# Mutating a nanobody against ThiS

The target was the thiamine biosynthesis protein ThiS from Synergistota.

Target sequence: MIRLKIRPEYADLYGVDESSVLMPSAGETIRDYVVRSGIGKEENILPVVNNRTKPWNYSFSEGDVLEIYPMAASG

Starting nanobody, numbered sequentially along the chain: QVQLQESGGGLVQAGGSLRLSCAASGNISGISRTGWYRQAPGKEREFVAGIGSGSTRYADSVKGRFTISRDNAKNTVYLQMNSLKPEDTAVYYCAANDSVERDPYWGQGTQVTVSS

The predicted pose of the binder on its target:
């Protein structure tokens, strides 16, 4: 199971939370997840996996914790 | 590919000021969005401030005290921290996410300690 944590600052800014988006799956990349999930645009997201940033083509492993932070205000 | 280096942290008295810098190097074309984040001991990392194309945003806890700015000529983003409180004590990280094809990056952090 992949755990998803959407940081409150991101949730407030974009009007989403963990209950309003699709969940990530093991073997899926971060980019593919973001495209399908309803979580927002790649350019507005700082993804953090297990307290580290990962490339967008990183594939989730079982037990990963994905955190979603805002990068900046909308442009 | 892109490297971010934070600097400017240190020990300061409550009410004081510090300016943090986030300098980008490497293949930096197109970096336009940068954020500051912080993590106090035993707490989760939180968003502090962000700067994008023509816009800025601040966490409620720092509004009116912190100012984020950019110097494009130096590829550097600054966080001016005024009226510092002991609650601002944390490791401060910068991170950038620019263009769809670039991976996100964050630095190793700089310690800010505010003594009462």
């Amino acid at each position: 199971m992949i755990r998803l944590k959407i940081r409150p600052e991101y949730a407030d800014l974009y009007g989403v939370d963990e209950s309003s988006v699709l969940m990530p799956s093991a073997g899926e990349t971060i980019r593919d997840y973001v495209v399908r999930s309803g979580i927002g645009k790649e350019e507005n997201i700082l993804p953090v996996v297990n307290n580290r940033t990962k490339p967008w083509n990183y594939s989730f492993s079982e037990g990963d914790v994905l955190e979603i932070y805002p990068m900046a205000a909308s442009g | 590919q892109v490297q971010l280096q934070e600097s400017g942290g240190g020990l300061v008295q409550a009410g004081g000021s510090l300016r943090l810098s986030c300098a980008a190097s490497g293949n930096i074309s197109g970096i336009s969005r940068t954020g500051w984040y912080r993590q106090a001991p035993g707490k989760e990392r939180e968003f502090v401030a962000g700067i994008g194309s023509g816009s800025t945003r601040y966490a409620d806890s720092v509004k009116g005290r912190f100012t984020i700015s950019r110097d494009n000529a130096k590829n550097t983003v600054y966080l001016q921290m005024n009226s510092l409180k002991p609650e601002d004590t944390a490791v401060y990280y910068c991170a950038a996410n620019d263009s769809v094809e670039r991976d996100p990056y964050w630095g190793q952090g700089t310690q800010v300690t505010v003594s009462s």

All structures and effects described here came from computer models, and none was checked by experiment.

## CDR3 and the surface around ThiS Leu46

Round 1 put Ala95Phe and Glu101Trp into the nanobody's CDR3, and the pair was predicted to weaken binding. Ala95 had rested against ThiS Leu46, while Glu101 only grazed ThiS Arg31. The variant could not be placed reliably on the target, so crowding by the two large rings was only a possibility. The starting design was kept.

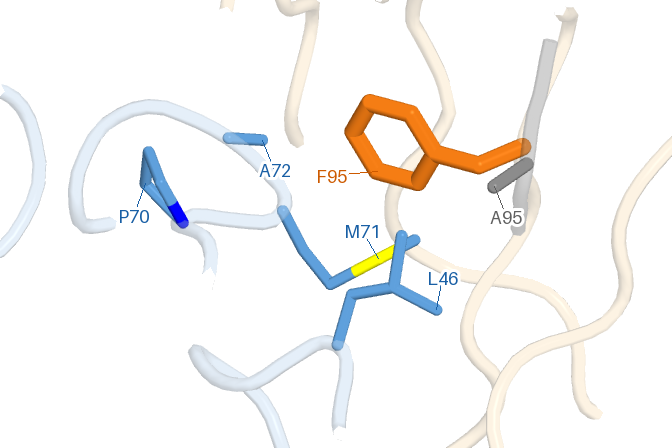
Ala95Phe overlaid on the earlier pose, with the old side chain in gray, the new one in orange, and ThiS Leu46, Pro70, Met71 and Ala72 in blue. These views use one predicted model apiece and draw its polar contacts as dashes; some don't hold up in repeat predictions, and the text doesn't count them.

With Pro104Arg in round 2, computed binding went down sharply. The proline had sat on a largely nonpolar patch formed by ThiS Leu46, Pro47 and Trp56. No trustworthy complex emerged for the arginine, whose charge was probably costly to bury there, and it was discarded.

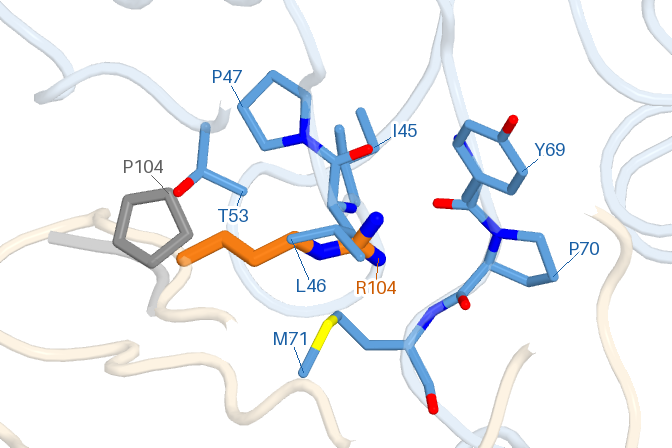
Pro104Arg superimposed on the earlier pose, near ThiS Leu46, Pro47 and Thr53.

Round 3 tried Pro104Phe, which was predicted to strengthen binding. The phenylalanine met the same ThiS residues as the proline, Leu46, Pro47 and Trp56, and its broader ring plausibly covered them more fully. Elsewhere, nanobody Arg57 lost contact with ThiS Ala73. This variant became the best design so far.

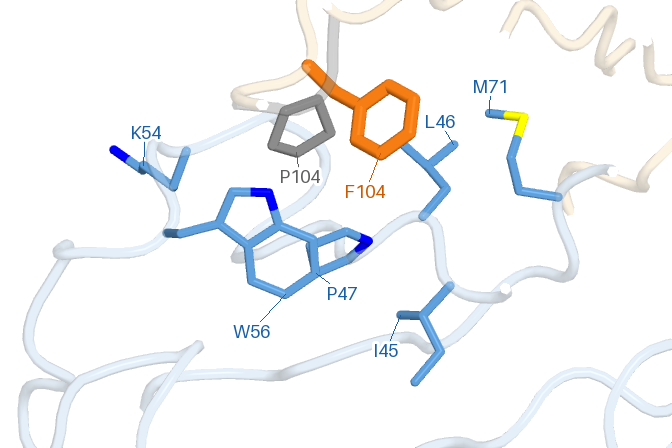
Pro104Phe with ThiS Leu46, Pro47 and Trp56.

Glu101Val and Arg102Lys, in round 4, gave what was expected to be a much weaker binder. Glu101 had only brushed ThiS Arg31, and Arg102 had no consistent partner, yet the variant's position on the target became uncertain. Such sparse contacts did not explain the loss, and neither mutation was retained.

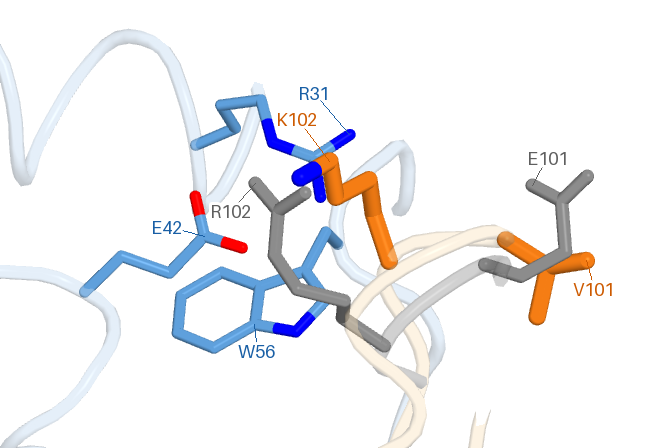
Glu101Val and Arg102Lys overlaid on the earlier pose, with ThiS Arg31, Glu42 and Trp56.

Round 5 combined Gly54Gln in CDR2 with Phe104Tyr and was predicted to impair binding. Tyr104 kept the phenylalanine's partners, added ThiS Thr53 and Lys54, and hydrogen bonded to the target backbone at Pro47 and Lys54. Gln54 found no lasting contact, whereas the glycine had lightly touched ThiS Gly75. The new bonds may not have repaid the cost of stripping water from a hydroxyl, or the glutamine may have been at fault. The round 3 design stayed ahead.

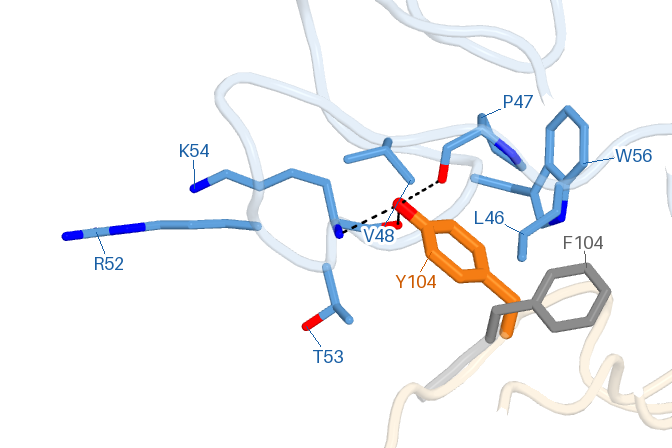
Phe104Tyr among ThiS Leu46, Pro47, Thr53, Lys54 and Trp56.

## CDR1, CDR2 and the ThiS C-terminal tail

Round 6 made two CDR2 mutations, Gly52Ser and Arg57Leu, and computed binding went up substantially. Gly52 had scarcely reached ThiS Ala72 and Ala73, but the serine lay against Ala72 and Ser74 and hydrogen bonded to the Ala73 backbone. Leu57 preserved the arginine's contact with ThiS Leu13 and added Ala72. A small polar group seemed to suit the tail's backbone, and a leucine the neighboring nonpolar side chains, though their contributions could not be separated. Both joined Phe104 in the best design so far.

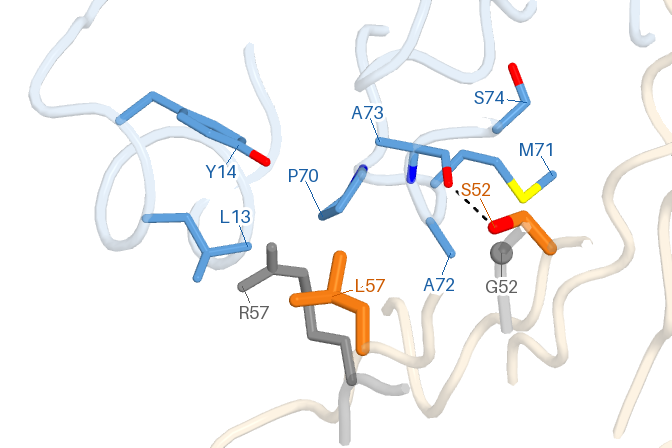
Gly52Ser and Arg57Leu with ThiS Leu13 and the tail from Pro70 to Ser74.

In round 7, the variant carrying Gly35Asn and Gly54Arg was predicted to bind far worse. The glycines had made glancing contacts with ThiS Met71 and Ser74, respectively, and their replacement left no dependable model of the complex. Either site may have lacked room for its new side chain or needed glycine's flexibility, and both mutations were dropped.

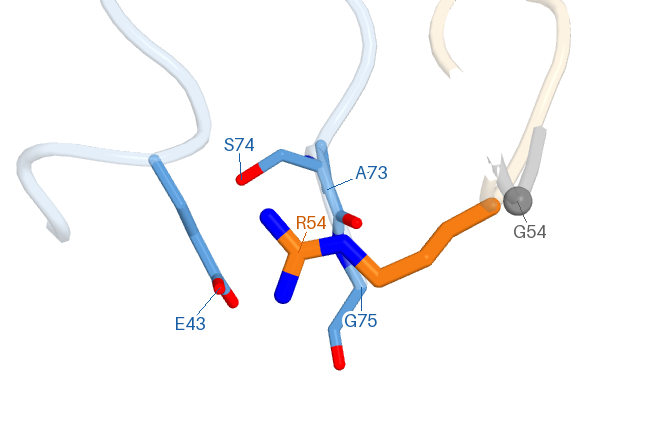
Gly54Arg placed on the earlier pose, with ThiS Glu43, Ala73, Ser74 and Gly75.

Round 8 paired Arg33Leu in CDR1 with Leu57Thr, a combination predicted to weaken binding greatly. Arg33 had hydrogen bonded to the backbone of ThiS Glu43 and leaned on Glu43 and Met71, while Leu57 spanned ThiS Leu13 and Ala72. The new contacts could not be modelled with confidence. However, a leucine side chain cannot donate that bond, and threonine offers less nonpolar surface than leucine, so either could have mattered. Neither was kept.

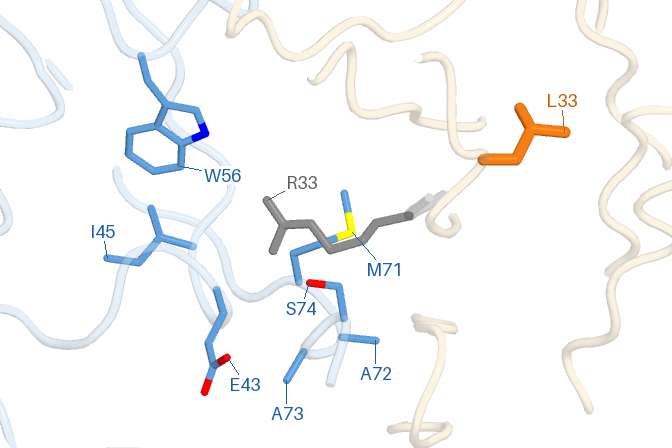
Arg33Leu overlaid on the earlier pose, near ThiS Glu43, Ile45, Met71 and Ala72.

## The loops facing ThiS Trp56 and the tail

Computed binding went down with Asn97Tyr in round 9. Asn97 had no steady partner in this design, whereas the tyrosine reached ThiS Trp56. Other contacts also appeared, including a hydrogen bond from nanobody Trp106 to ThiS Thr53. These gains left the decline unexplained, and the asparagine stayed.

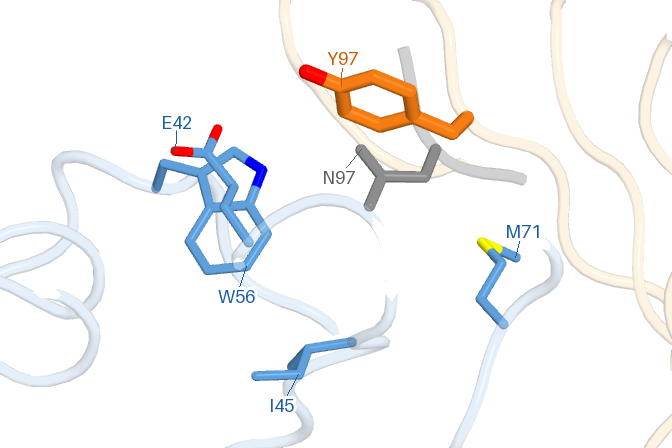
Asn97Tyr with ThiS Glu42, Ile45, Trp56 and Met71.

Leu57Ala and Glu101Arg came together in round 10 and were predicted to impair binding severely. Alanine was probably too short to bridge ThiS Leu13 and Ala72 as the leucine had. The other mutation reversed a charge at the fringe of ThiS Arg31 and Trp56. The variant had no reliable placement and was set aside, with the blame unresolved.

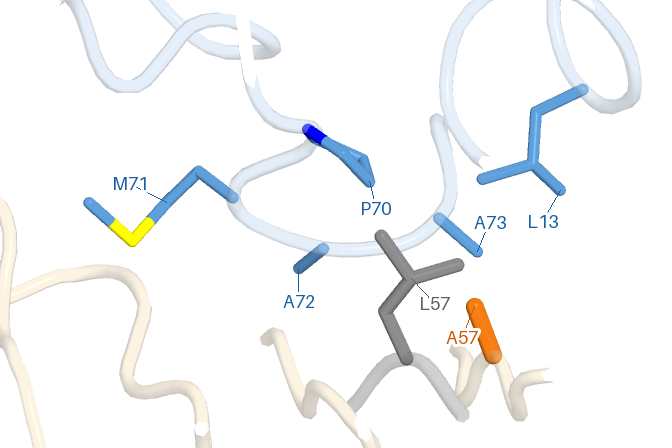
Leu57Ala beside ThiS Leu13 and Ala72.

Round 11 tested Gly54Phe alone, and the result was expected to be a weaker binder. Where the glycine had just skimmed ThiS Ser74, the ring lay against Ser74 and Gly75. But nanobody Ser52 lost its contact with ThiS Ala72, and nanobody Ser55 its hydrogen bond to the Ala73 backbone. Nanobody Asp60 also came close to the like charge of ThiS Asp12. These costs may have outweighed the added packing, and the round 6 design stood.

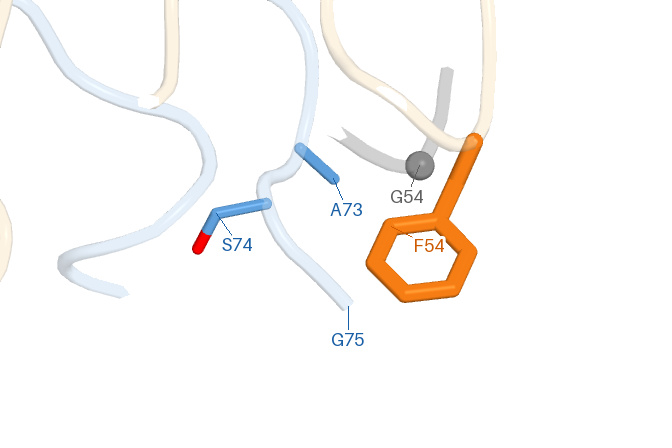
Gly54Phe beside ThiS Ala73, Ser74 and Gly75.

Ile51Trp with Thr56Leu, in round 12, sent computed binding down steeply. Ile51 had been marginally in touch with ThiS Ala72, and Thr56 had no regular partner. The tryptophan merely grazed ThiS Met71 and Ala72, and the leucine grazed Ala72. Meanwhile, nanobody Ser52 lost its bond to the ThiS Ala73 backbone, and Phe104 came off ThiS Pro47. The extra bulk seemed to disturb existing contacts for little return, and the pair was rejected.

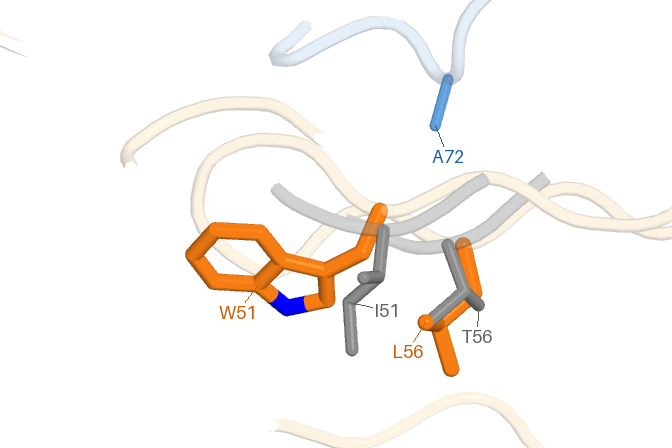
Ile51Trp and Thr56Leu with ThiS Ala72.

## The CDR3 rim and ThiS residues 51 to 57

Round 13 introduced Thr34Tyr and Glu101Pro, and the variant was predicted to bind much worse. Position 34 hardly touched ThiS Met71 before or after. Pro101 settled on ThiS Pro55, replacing the glutamate's faint contacts with Arg31 and Trp56. A lost charge, a stiffer loop or the bulk of the tyrosine could each have been responsible, and neither mutation went forward.

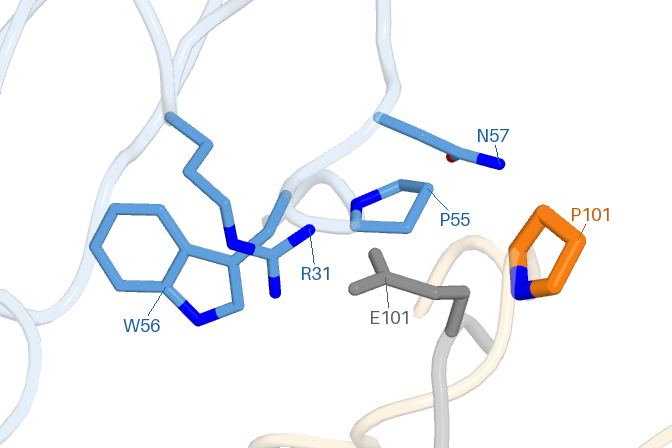
Glu101Pro with ThiS Arg31, Pro55, Trp56 and Asn57.

In round 14, Glu101Arg by itself was predicted to weaken binding greatly. The arginine made no persistent contact, while the glutamate had been just within reach of ThiS Arg31 and Trp56. Attraction to Arg31, which needs no tight packing, would fit the poorer predictions for every variant that removed Glu101. The result also meant that the loss in round 10 could not be pinned on Leu57Ala. Glu101 was retained.

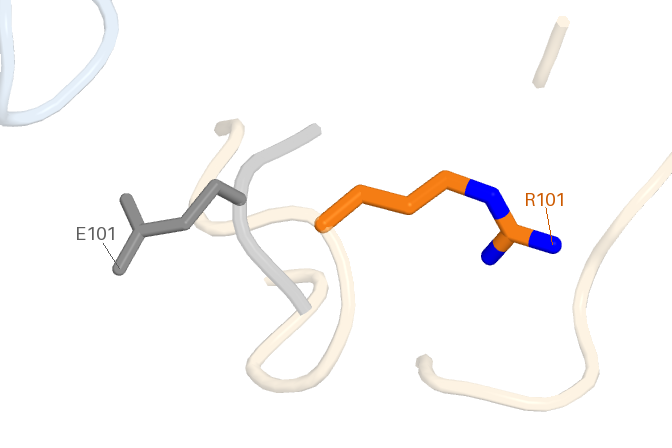
Glu101Arg with the earlier nanobody overlaid on the new pose and no ThiS residue near enough to draw.

Round 15 combined Gly54Phe with Tyr105Asn, and the pair was predicted to improve binding. Phe54 again covered ThiS Ser74 and Gly75. Asn105 lay against ThiS Arg52, whereas the tyrosine had only brushed Thr53. Elsewhere, Phe104 left ThiS Leu46 and Pro47, and the backbone of nanobody Arg45 lost a hydrogen bond to ThiS Arg7. Because Gly54Phe alone had been unfavorable in the same background, the gain pointed to Tyr105Asn, at least alongside Phe54. Perhaps the smaller residue let CDR3 settle differently. Both mutations entered the best design so far.

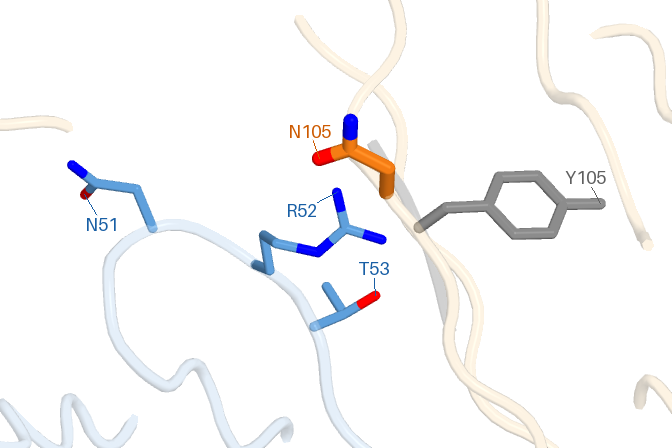
Tyr105Asn beside ThiS Asn51, Arg52 and Thr53.

With Asn97Tyr and Arg102Ile in round 16, computed binding went down. By now Asn97 was bonded to the ThiS Ile45 backbone and touched Leu46. The tyrosine instead spread over ThiS Leu46, Pro47 and Trp56 and bonded to the Lys54 backbone. Position 102 exchanged a slight contact with ThiS Pro55 for a bond from its own backbone to Thr53. Nanobody Arg33, however, lost contacts with ThiS Glu43 and Ile45, and Trp106 came off ThiS Val48, which may have offset the gains. As in round 9, the variant with Tyr97 was not kept.

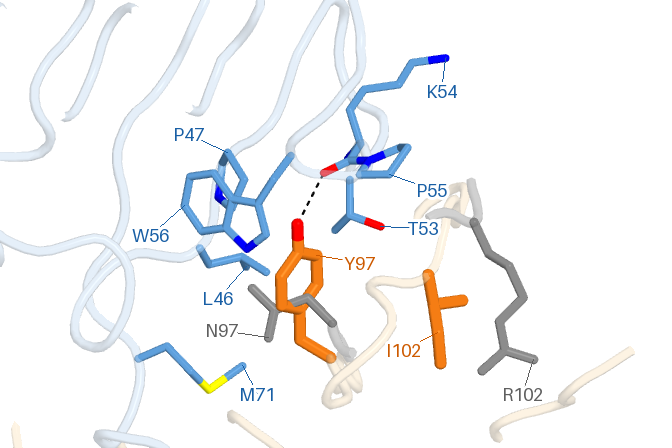
Asn97Tyr and Arg102Ile with ThiS Leu46, Pro47, Thr53, Lys54 and Trp56.

## CDR2 against ThiS Leu13 and Ala72

Round 17 brought Leu57Trp and Phe104Val, giving what was expected to be a far weaker binder. Leu57 had contacted ThiS Leu13 and Ala72, and the Phe104 backbone had bonded to ThiS Thr53. No convincing arrangement was found for the variant, which was dropped. Tryptophan may have been too large, or the branched valine may have reshaped CDR3.

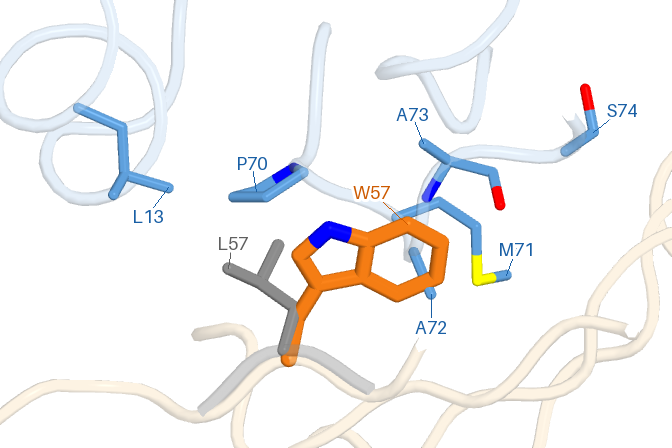
Leu57Trp superimposed on the earlier pose, with ThiS Leu13 and the tail from Pro70 to Ser74.

Leu57Gln, in round 18, was predicted to impair binding. Glutamine reached the same ThiS residues, Leu13 and Ala72, but its amide was presumably a poorer match for their nonpolar side chains. Nanobody Arg33 and Ser52 also lost their bonds to the target backbone at Ile45 and Ala73, respectively, although Asn97 gained one at Glu42. The leucine stayed.

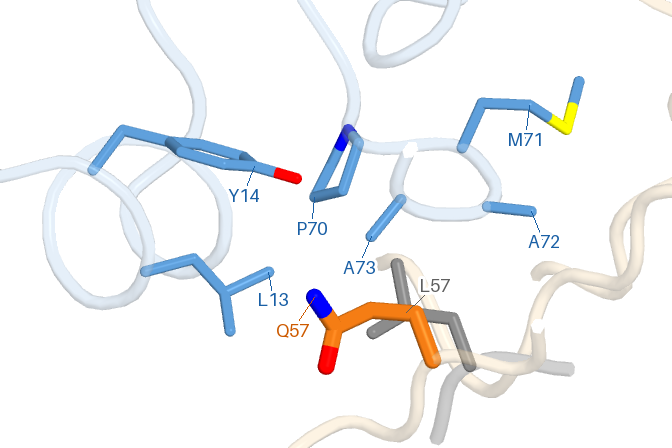
Leu57Gln with ThiS Leu13, Tyr14 and Ala72.

## The whole interface

The best design overall came from round 15 and carried Gly52Ser, Gly54Phe, Arg57Leu, Pro104Phe and Tyr105Asn. It was predicted to bind far better than the starting nanobody, and its interface was modelled with confidence.

Final sequence: QVQLQESGGGLVQAGGSLRLSCAASGNISGISRTGWYRQAPGKEREFVAGISSFSTLYADSVKGRFTISRDNAKNTVYLQMNSLKPEDTAVYYCAANDSVERDFNWGQGTQVTVSS

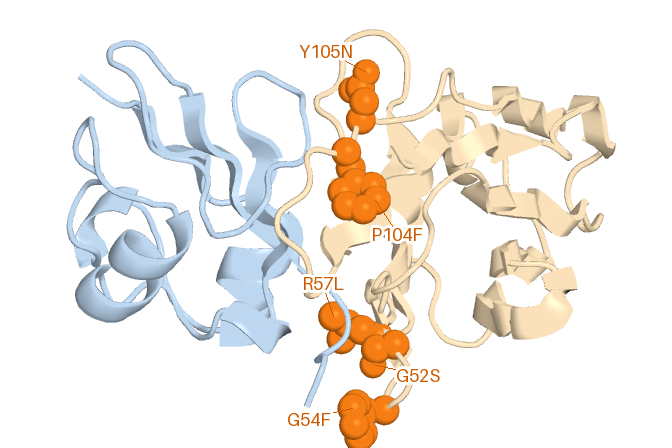
The final complex, with ThiS in pale blue, the nanobody in pale orange and the side chains that differ from the start as orange spheres.

The predictions favored a nanobody that held the ThiS tail through both backbone hydrogen bonds and nonpolar packing. Small polar Ser52 and Ser55 bonded to ThiS Ala73, while Arg33 linked the target backbone at Glu43, Ile45 and Ala72. At position 57, a medium-sized nonpolar side chain best suited ThiS Leu13 and Ala72. The framework aromatics, never varied, carried much of the rest: Tyr37 lay on ThiS Leu46 and Tyr69, Phe47 on Glu9 and Pro70, and Trp106 on Val48 and Thr53.

In CDR3, the models favored glutamate at 101, asparagine at 97 and, together with Phe54, asparagine at 105. Phenylalanine was preferred to proline or arginine at 104, although only its backbone bond to ThiS Thr53 persisted in the final complex.

The predictions argued against arginine at nanobody position 101 or 104, tyrosine at 97, glutamine at 57, and Phe54 without Asn105. Bulky residues at 34, 51 and 95 were also suspect, but were tried only in pairs. Added contacts were a poor guide by themselves, since several variants gained them and were still predicted to bind worse.